The target is the heavy metal-associated domain protein from Amedibacillus dolichus.

Target sequence: MKTILHVKGMMCANCERRVAQALKEAVGVLQVEASAAKGQVCVEYDEASINEKQLQAIIEEVGYEVVE

Starting antibody Fv, with each chain numbered sequentially: VH: EVQLLESGGGLVQPGGSLRLSCAASGFTIELIALSWVRQAPGKGLEWVSSINQLGTKAYYADSVKGRFTISRDNSKNTLYLQMNSLRAEDTAVYYCARLRAPVKEDKYDKAVWGQGTTVTVSS VL: QAVLTQPASLSASPGASASLTCTLRSGINVGDEQIYWYQQKPGSPPQYLLRYLSDSFKQQGSGVPSRFSGSKDASANAGILLISGLQSEDEADYYCMIQHDRLDVFGGGTKLTVL

This is the structural model for those sequences.
Amino acid sequence: MKTILHVKGMMCANCERRVAQALKEAVGVLQVEASAAKGQVCVEYDEASINEKQLQAIIEEVGYEVVE
Amino acid sequence: EVQLLESGGGLVQPGGSLRLSCAASGFTIELIALSWVRQAPGKGLEWVSSINQLGTKAYYADSVKGRFTISRDNSKNTLYLQMNSLRAEDTAVYYCARLRAPVKEDKYDKAVWGQGTTVTVSS
Amino acid sequence: QAVLTQPASLSASPGASASLTCTLRSGINVGDEQIYWYQQKPGSPPQYLLRYLSDSFKQQGSGVPSRFSGSKDASANAGILLISGLQSEDEADYYCMIQHDRLDVFGGGTKLTVL
């Protein structure tokens, strides 16, 4: 399953790497692409293992904001 | 009100073991990253360990790696720290904490620290 | 070299302002770091004050007075906690914290005395 999460607070490539790394550590996350320029995080994941609420929680605990 | 309450501290000899517990009340720990932070007498704060929101990844300070194990039991709303091979330099007050605030804090969803539990490692 | 360096002590008068610095180690750019601040009064656990990444991305802790604010000094590679209108109750230890390499790291703390 693929989703695009809209994220505030990513200001640079280091911010992108922190978010992507935290997401890739979660069981069920297959692919991650974070873009500070677009304010977006694209996630491919196994919906049997992880859901979008858990993906949002990971991003927020790293210190960034998921917006709707 | 939101509370974290540590227990399990005490006096132990070098080389001994202790297991600390941190019971949460007023909120559930599910999807919340939690940490242990210690403070030696008269000293500053030292981060010890954190466990991620899902319980799938744990992180440790170099000074405790291989000796301490953080774990969580969401069904009991409790965080643990298993401390093995204790040394005199592990003597401190140990705090359980949610260090990083949620995006929007309110009286039920906020960064919070426990009162601490004292660990003394002495012959 | 410590990841975060704070002066051990600072004194200021009631009604004045205090500027508490948290200097990052060479190789860590303060502009990239979300800086967390905590207050600890004698005999009590620490309490969260605020976090600061930028003027457009910051957060005040619940119940924390607006006279507490965060900023950065890029030329000094430092985070700053500004306390304006100092009151005697602001006398406390203040710690900064960042997440570095997925580890949480505290500064050594600054003891603020209000005289």
């Amino acid at each position: 399953m693929k989703t695009i999460l809209h994220v505030k607070g990513m200001m640079c490539a280091n911010c992108e790497r922190r978010v992507a790394q935290a997401l890739k550590e979660a069981v069920g996350v297959l692919q991650v692409e974070a873009s500070a320029a677009k304010g977006q995080v694209c996630v491919e994941y196994d919906e049997a293992s992880i859901n979008e609420k858990q993906l949002q929680a990971i991003i927020e605990e790293v210190g960034y904001e998921v917006v709707e | 009100e939101v509370q974290l309450l540590e227990s399990g501290g005490g006096l132990v000899q070098p080389g001994g073991s202790l297991r600390l517990s941190c019971a949460a009340s007023g909120f559930t720990i599910e999807l919340i990253a939690l940490s242990w932070v210690r403070q030696a007498p008269g000293k500053g704060l030292e981060w010890v360990s954190s466990i991620n929101q899902l319980g799938t990844k744990a992180y440790y300070a170099d000074s405790v790696k291989g000796r301490f194990t953080i774990s969580r039991d969401n069904s009991k709303n409790t965080l643990y720290l298993q401390m093995n091979s204790l040394r005199a330099e592990d003597t401190a007050v140990y705090y359980c904490a949610r260090l990083r605030a949620p995006v929007k804090e309110d009286k039920y969803d906020k960064a919070v620290w426990g009162q601490g539990t004292t660990v003394t490692v002495s012959s | 070299q410590a990841v975060l360096t704070q002066p051990a002590s600072l004194s200021a008068s009631p009604g004045a302002s205090a500027s508490l610095t948290c200097t990052l180690r060479s190789g860590i750019n303060v502009g990239d770091e979300q800086i967390y601040w905590y207050q600890q009064k004698p005999g009590s656990p620490p309490q969260y004050l605020l976090r600061y990444l930028s003027d457009s991305f910051k957060q005040q802790g619940s119940g924390v007075p607006s006279r507490f604010s965060g900023s950065k000094d890029a030329s000094a590679n430092a985070g700053i906690l500004l306390i304006s209108g100092l009151q005697s109750e602001d006398e406390a230890d203040y710690y900064c914290m960042i997440q570095h390499d997925r580890l949480d790291v505290f500064g050594g703390g600054t003891k603020l005395t209000v005289l």

Every structure and every effect on binding described here is a computational prediction, not a measurement.

The first variant changes Q to D at position 53 of the heavy chain. In the starting design, which serves as the baseline, this glutamine hydrogen-bonds to the backbone of target A57 and rests against target E61. The predicted effect is strongly negative, and the substitution is dropped. No reliable binding arrangement emerges, so any reason is an inference: aspartate is shorter, lacks the amide hydrogen-bond donor, and would bring a negative charge close to E61.

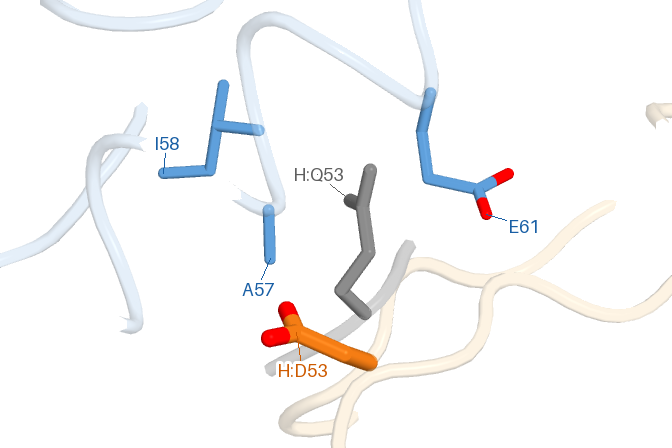
Q to D at heavy position 53, overlaid on the baseline pose, with the old side chain gray, the new one orange, and target A57, I58 and E61 blue. Here and below, any dashes link polar atoms that lie close in one sampled model; some don't hold up in repeat predictions, and the text doesn't count them.

Next, R to K at heavy position 100 is paired with R to S at light position 102. Heavy R100 hydrogen-bonds to the backbone of target E61, while light R102 lies against target Q21 and forms a salt bridge with E25. The variant scores far below the baseline and is discarded. It cannot be placed on the target with confidence. Lysine keeps the charge but not arginine's hydrogen-bonding geometry, and serine keeps neither, so either substitution could be responsible.

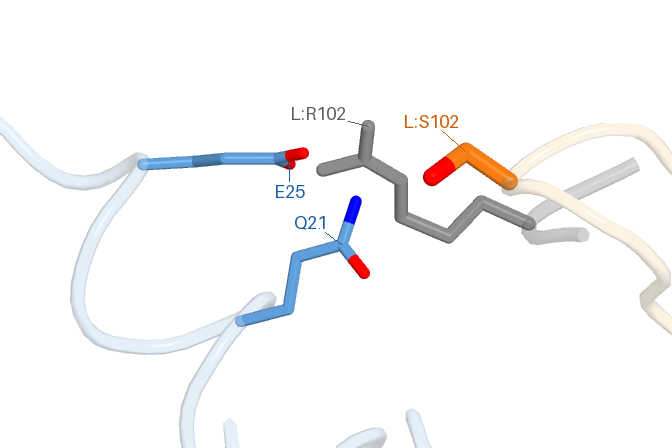
R to S at light position 102, with target Q21 and E25.

Another pair combines I to K at heavy position 32 with Q to L at light position 99. Heavy I32 has no consistent contact with the target, and light Q99 only grazes target V62. This variant is predicted to bind more tightly and becomes the baseline. Light L99 packs against V62, heavy K32 brushes target E61, and heavy Q53 gains contact with target I58. Leucine is a natural nonpolar partner for valine, and lysine may benefit from the nearby acid, but their contributions cannot be separated.

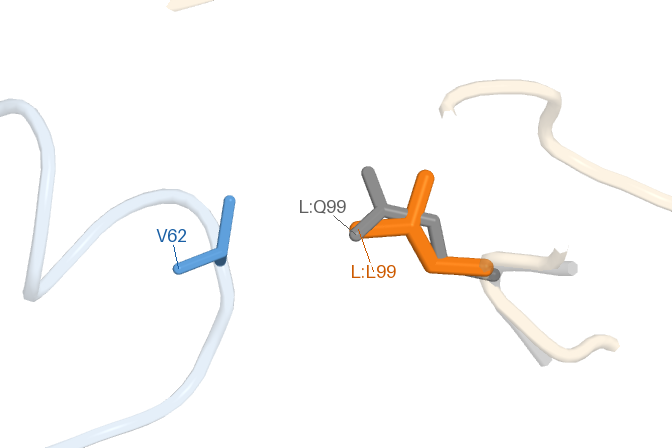
Q to L at light position 99, with target V62.

On this background, Y to W at heavy position 59 comes with D to S at light position 101. Heavy Y59 hydrogen-bonds to target E25, whereas light D101 has no regular target partner. The predicted effect is large and negative, so neither is kept. Heavy W59 hardly reaches E25, light S101 remains out of steady contact, and light R102 loses its packing against target Q21. Losing the tyrosine hydroxyl is a plausible cause, although the light substitution could act indirectly through its loop.

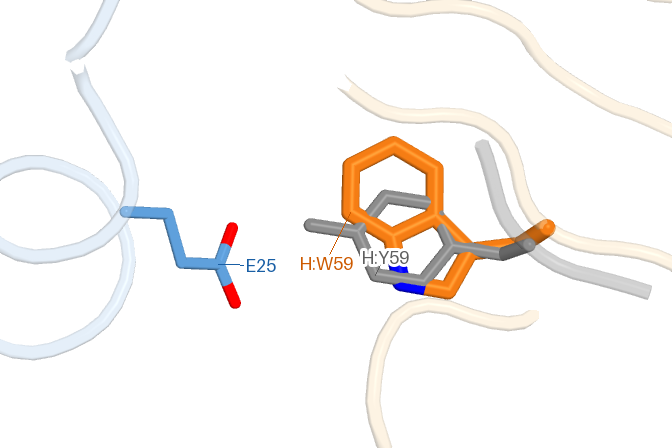
Y to W at heavy position 59, with target E25.

Now consider T to N at heavy position 56, where the threonine makes no lasting contact with the target. The variant scores above the baseline and replaces it. Heavy N56 hydrogen-bonds to the backbone of target E25. Its amide extends farther than the threonine hydroxyl, which probably lets it reach a residue already held by heavy Y59 and light R102.

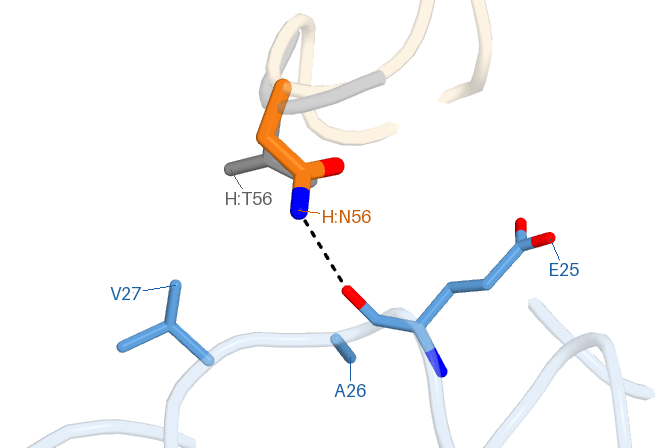
T to N at heavy position 56, with target E25, A26 and V27.

The following substitution is V to M at heavy position 103, a residue that sits against target E65. The predicted effect is positive, and the methionine is carried forward. It contacts the same glutamate, while heavy L31 and L54 lose their packing against target A57 and I58, respectively. A longer, flexible side chain may fit better along E65, but the contacts do not clearly explain the gain.

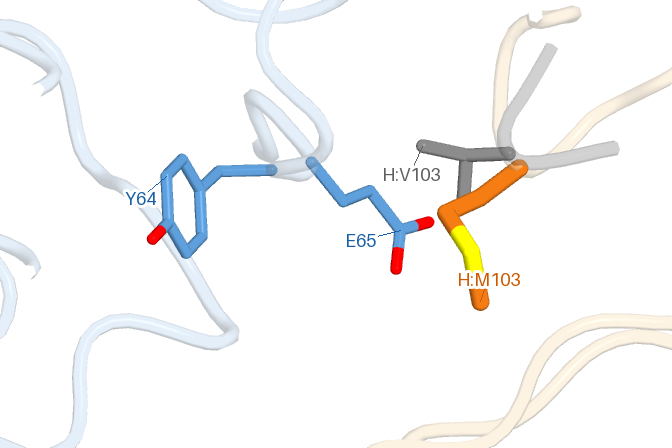
V to M at heavy position 103, with target Y64 and E65.

In the light chain, D to E at position 32 lengthens a side chain that touches target C12 and hydrogen-bonds to N14. The variant scores about level with the baseline, so aspartate stays. Light E32 preserves both interactions and adds a backbone hydrogen bond to target R18. The site appears to accommodate an acid of either length.

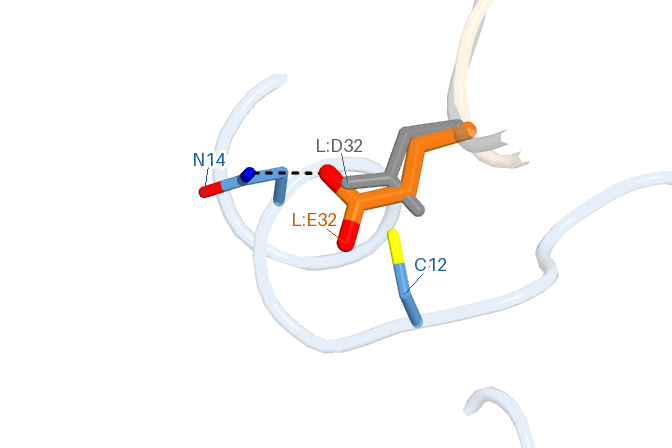
D to E at light position 32, with target C12 and N14.

Light L53 lies against target G9 and M11, and the next variant changes L to F at this position. Predicted binding is essentially unchanged, and leucine is retained. The phenylalanine keeps M11 and trades G9 for target C15. One nonpolar contact seems to compensate for another.

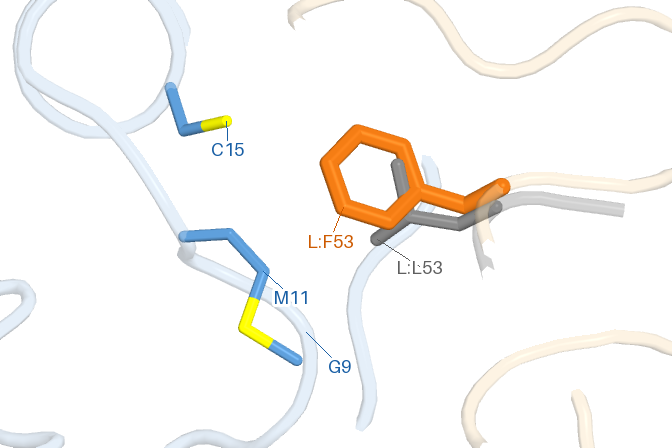
L to F at light position 53, with target G9, M11 and C15.

A to K at heavy position 33 puts a positive side chain where alanine packs against target E61. This variant is predicted to bind more weakly and is set aside. Heavy K33 touches E61 without forming a salt bridge, and heavy R100 loses both its salt bridge and its hydrogen bond to that residue. Light D32 gains a backbone hydrogen bond to target R18. The lysine probably crowds or repels the arginine, a reminder to check whether an acid already has a partner before offering it another.

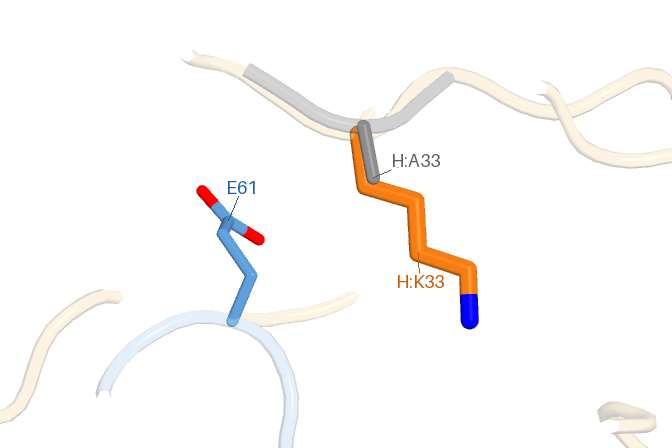
A to K at heavy position 33, with target E61.

At the same site, A to G at heavy position 33 removes the methyl group beside target E61. The predicted effect is neutral, and the baseline keeps alanine. The glycine backbone hydrogen-bonds to E61, and heavy L31 and L54 regain target A57 and I58, but heavy Q53 loses its hydrogen bond to A57. These changes may cancel out. Together with the lysine result, this suggests that the position suits a small residue.

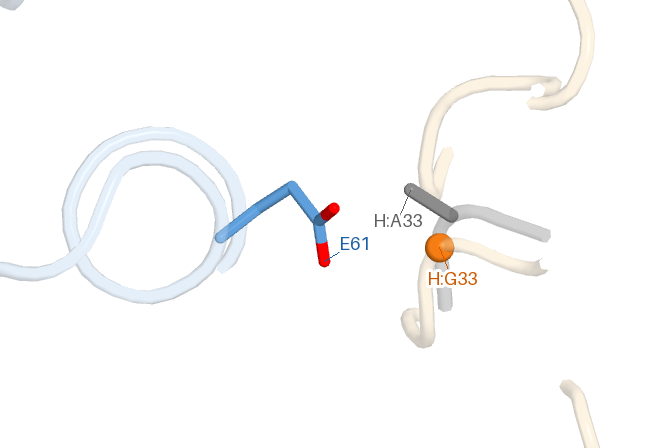
A to G at heavy position 33, with target E61.

Two light-chain substitutions follow together: Q to Y at position 34 and R to N at position 102. Q34 hydrogen-bonds to the backbone of target G63, and R102 lies along target Q21 and A22 while pairing with E25. The variant scores far below the baseline and is not adopted. Its placement is too uncertain to assign contacts. Asparagine cannot supply the salt bridge, and a bulky tyrosine may not fit where glutamine meets the backbone, so both could contribute.

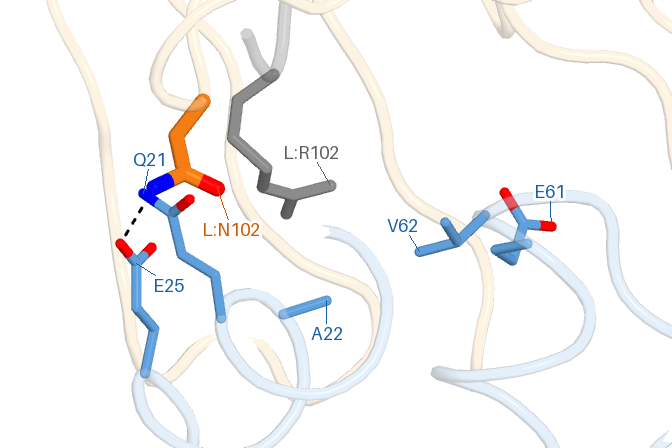
R to N at light position 102, with target Q21, A22, E25, E61 and V62.

R to N at light position 102 appears again, now with L to I at light position 53. The arginine engages target Q21, A22 and E25, and the leucine touches target G9 and M11. The predicted effect is negative, leaving the baseline in place. Light N102 has no stable target contact, and light I53 keeps only M11. Heavy Q53 also loses its bond to target A57, though heavy L31, heavy L54 and light D32 each gain contact. Every variant lacking light R102 scores lower, which points to its reach and charge, but none tests that loss alone.

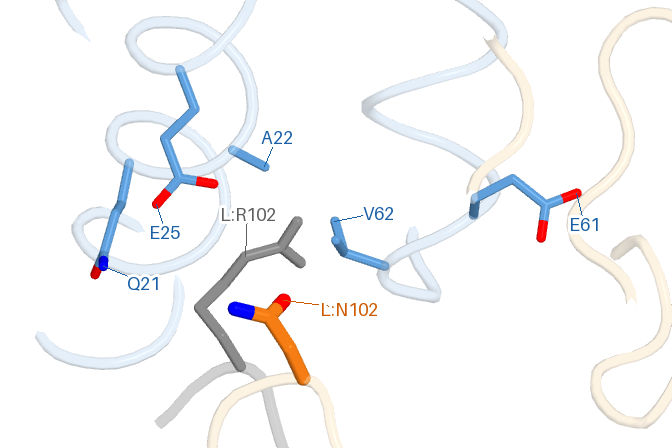
R to N at light position 102, shown among target Q21, A22, E25, E61 and V62.

Y to Q at light position 36 replaces a ring that only skims target G63. Binding is predicted to be weaker, so tyrosine remains. Light Q36 makes no persistent target contact, heavy R100 loses its salt bridge to target E61, and light R102 loses contact with target A22. Heavy L31, heavy L54 and light D32 gain contacts, apparently without making up the difference. The ring may support the neighbouring loops, giving it more influence than its direct contact suggests.

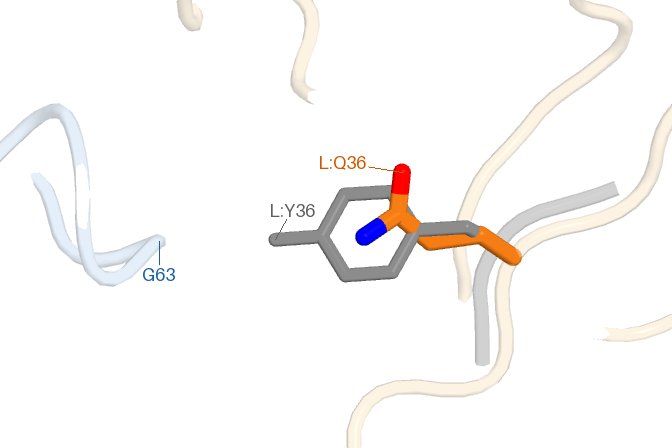
Y to Q at light position 36, with target G63.

The next variant makes P to H at heavy position 102, where proline has only marginal contact with target E60. It scores about the same as the baseline and is not carried forward. The histidine packs against E60 and hydrogen-bonds to both E60 and E61. Target E61 also gains a salt bridge with heavy R98 and a hydrogen bond from the heavy A33 backbone, but loses its salt bridge with heavy R100. That exchange, along with the cost of removing water from polar groups, may explain why the added bonds bring no predicted benefit.

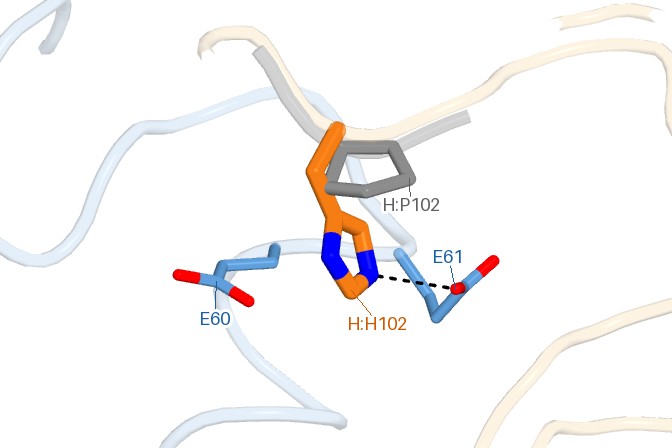
P to H at heavy position 102, with target E60 and E61.

In the heavy chain, L to Y at position 31 is combined with K to V at position 104. L31 rests on target K53 and Q54, and K104 lightly touches target E65. The pair scores below the baseline and is dropped. Heavy Y31 keeps the same partners, while heavy V104 has no steady contact with the target. Losing a positive charge near E65 could matter, as could the bulkier ring, and the contacts do not settle which.

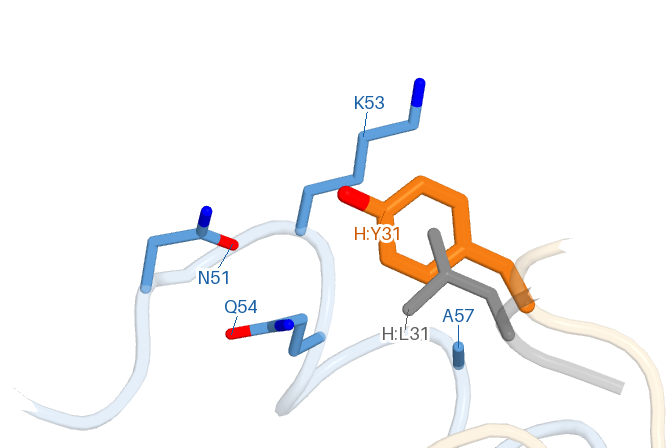
L to Y at heavy position 31, with target N51, K53, Q54 and A57.

D to M at light position 32 revisits the aspartate that touches target C12 and hydrogen-bonds to N14. The variant is predicted to bind more weakly, and the baseline stands. Methionine keeps the C12 contact but loses the hydrogen bond, and light R102 no longer packs against target A22. Since glutamate preserves both the bond and the predicted binding, this position probably needs a good hydrogen-bond acceptor more than a particular length.

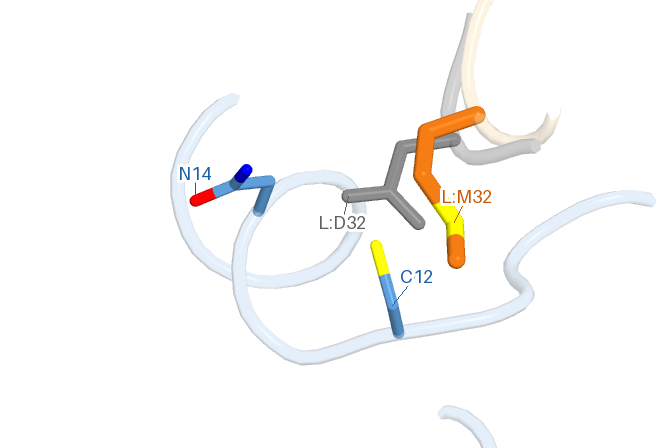
D to M at light position 32, with target C12 and N14.

The best design overall carries I to K at position 32, T to N at position 56 and V to M at position 103 in the heavy chain, together with Q to L at position 99 in the light chain. It scores far above the starting design, and its interface is predicted with moderate confidence.

Final sequence: VH: EVQLLESGGGLVQPGGSLRLSCAASGFTIELKALSWVRQAPGKGLEWVSSINQLGNKAYYADSVKGRFTISRDNSKNTLYLQMNSLRAEDTAVYYCARLRAPMKEDKYDKAVWGQGTTVTVSS VL: QAVLTQPASLSASPGASASLTCTLRSGINVGDEQIYWYQQKPGSPPQYLLRYLSDSFKQQGSGVPSRFSGSKDASANAGILLISGLQSEDEADYYCMILHDRLDVFGGGTKLTVL

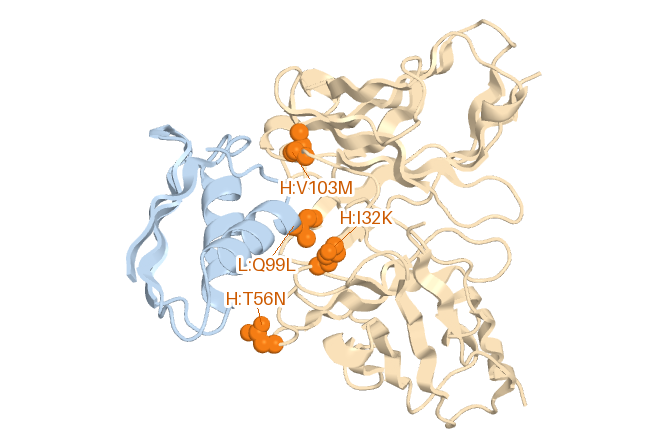
The whole final complex, with the target pale blue, the binder pale orange, and side chains that differ from the start shown as orange spheres.

Against this target, the predictions favor well-placed partners for the target glutamates E25 and E61. E25 takes a salt bridge from light R102, a hydrogen bond from heavy Y59, and another to its backbone from heavy N56. E61 is held by heavy R100, with a small alanine or glycine at heavy position 33 and a neutral amide at heavy position 53 that also reaches the backbone of target A57. Near target N14, light position 32 is best served by aspartate or glutamate. The modelled interface also keeps light E33 paired with target R18 and light Q34 bonded to the backbone of target G63.

Around these polar contacts, the predictions favor nonpolar packing: methionine at heavy position 103 against target E65, leucine or phenylalanine at light position 53 against target M11, and leucine at light position 99 against target V62, the last tested only together with heavy K32. They also favor keeping the tyrosine at light position 36, despite its slight contact. They argue against an acid at heavy position 53, a long cationic side chain at heavy position 33, and substitutions that give up the polar bonds to target E25 or N14.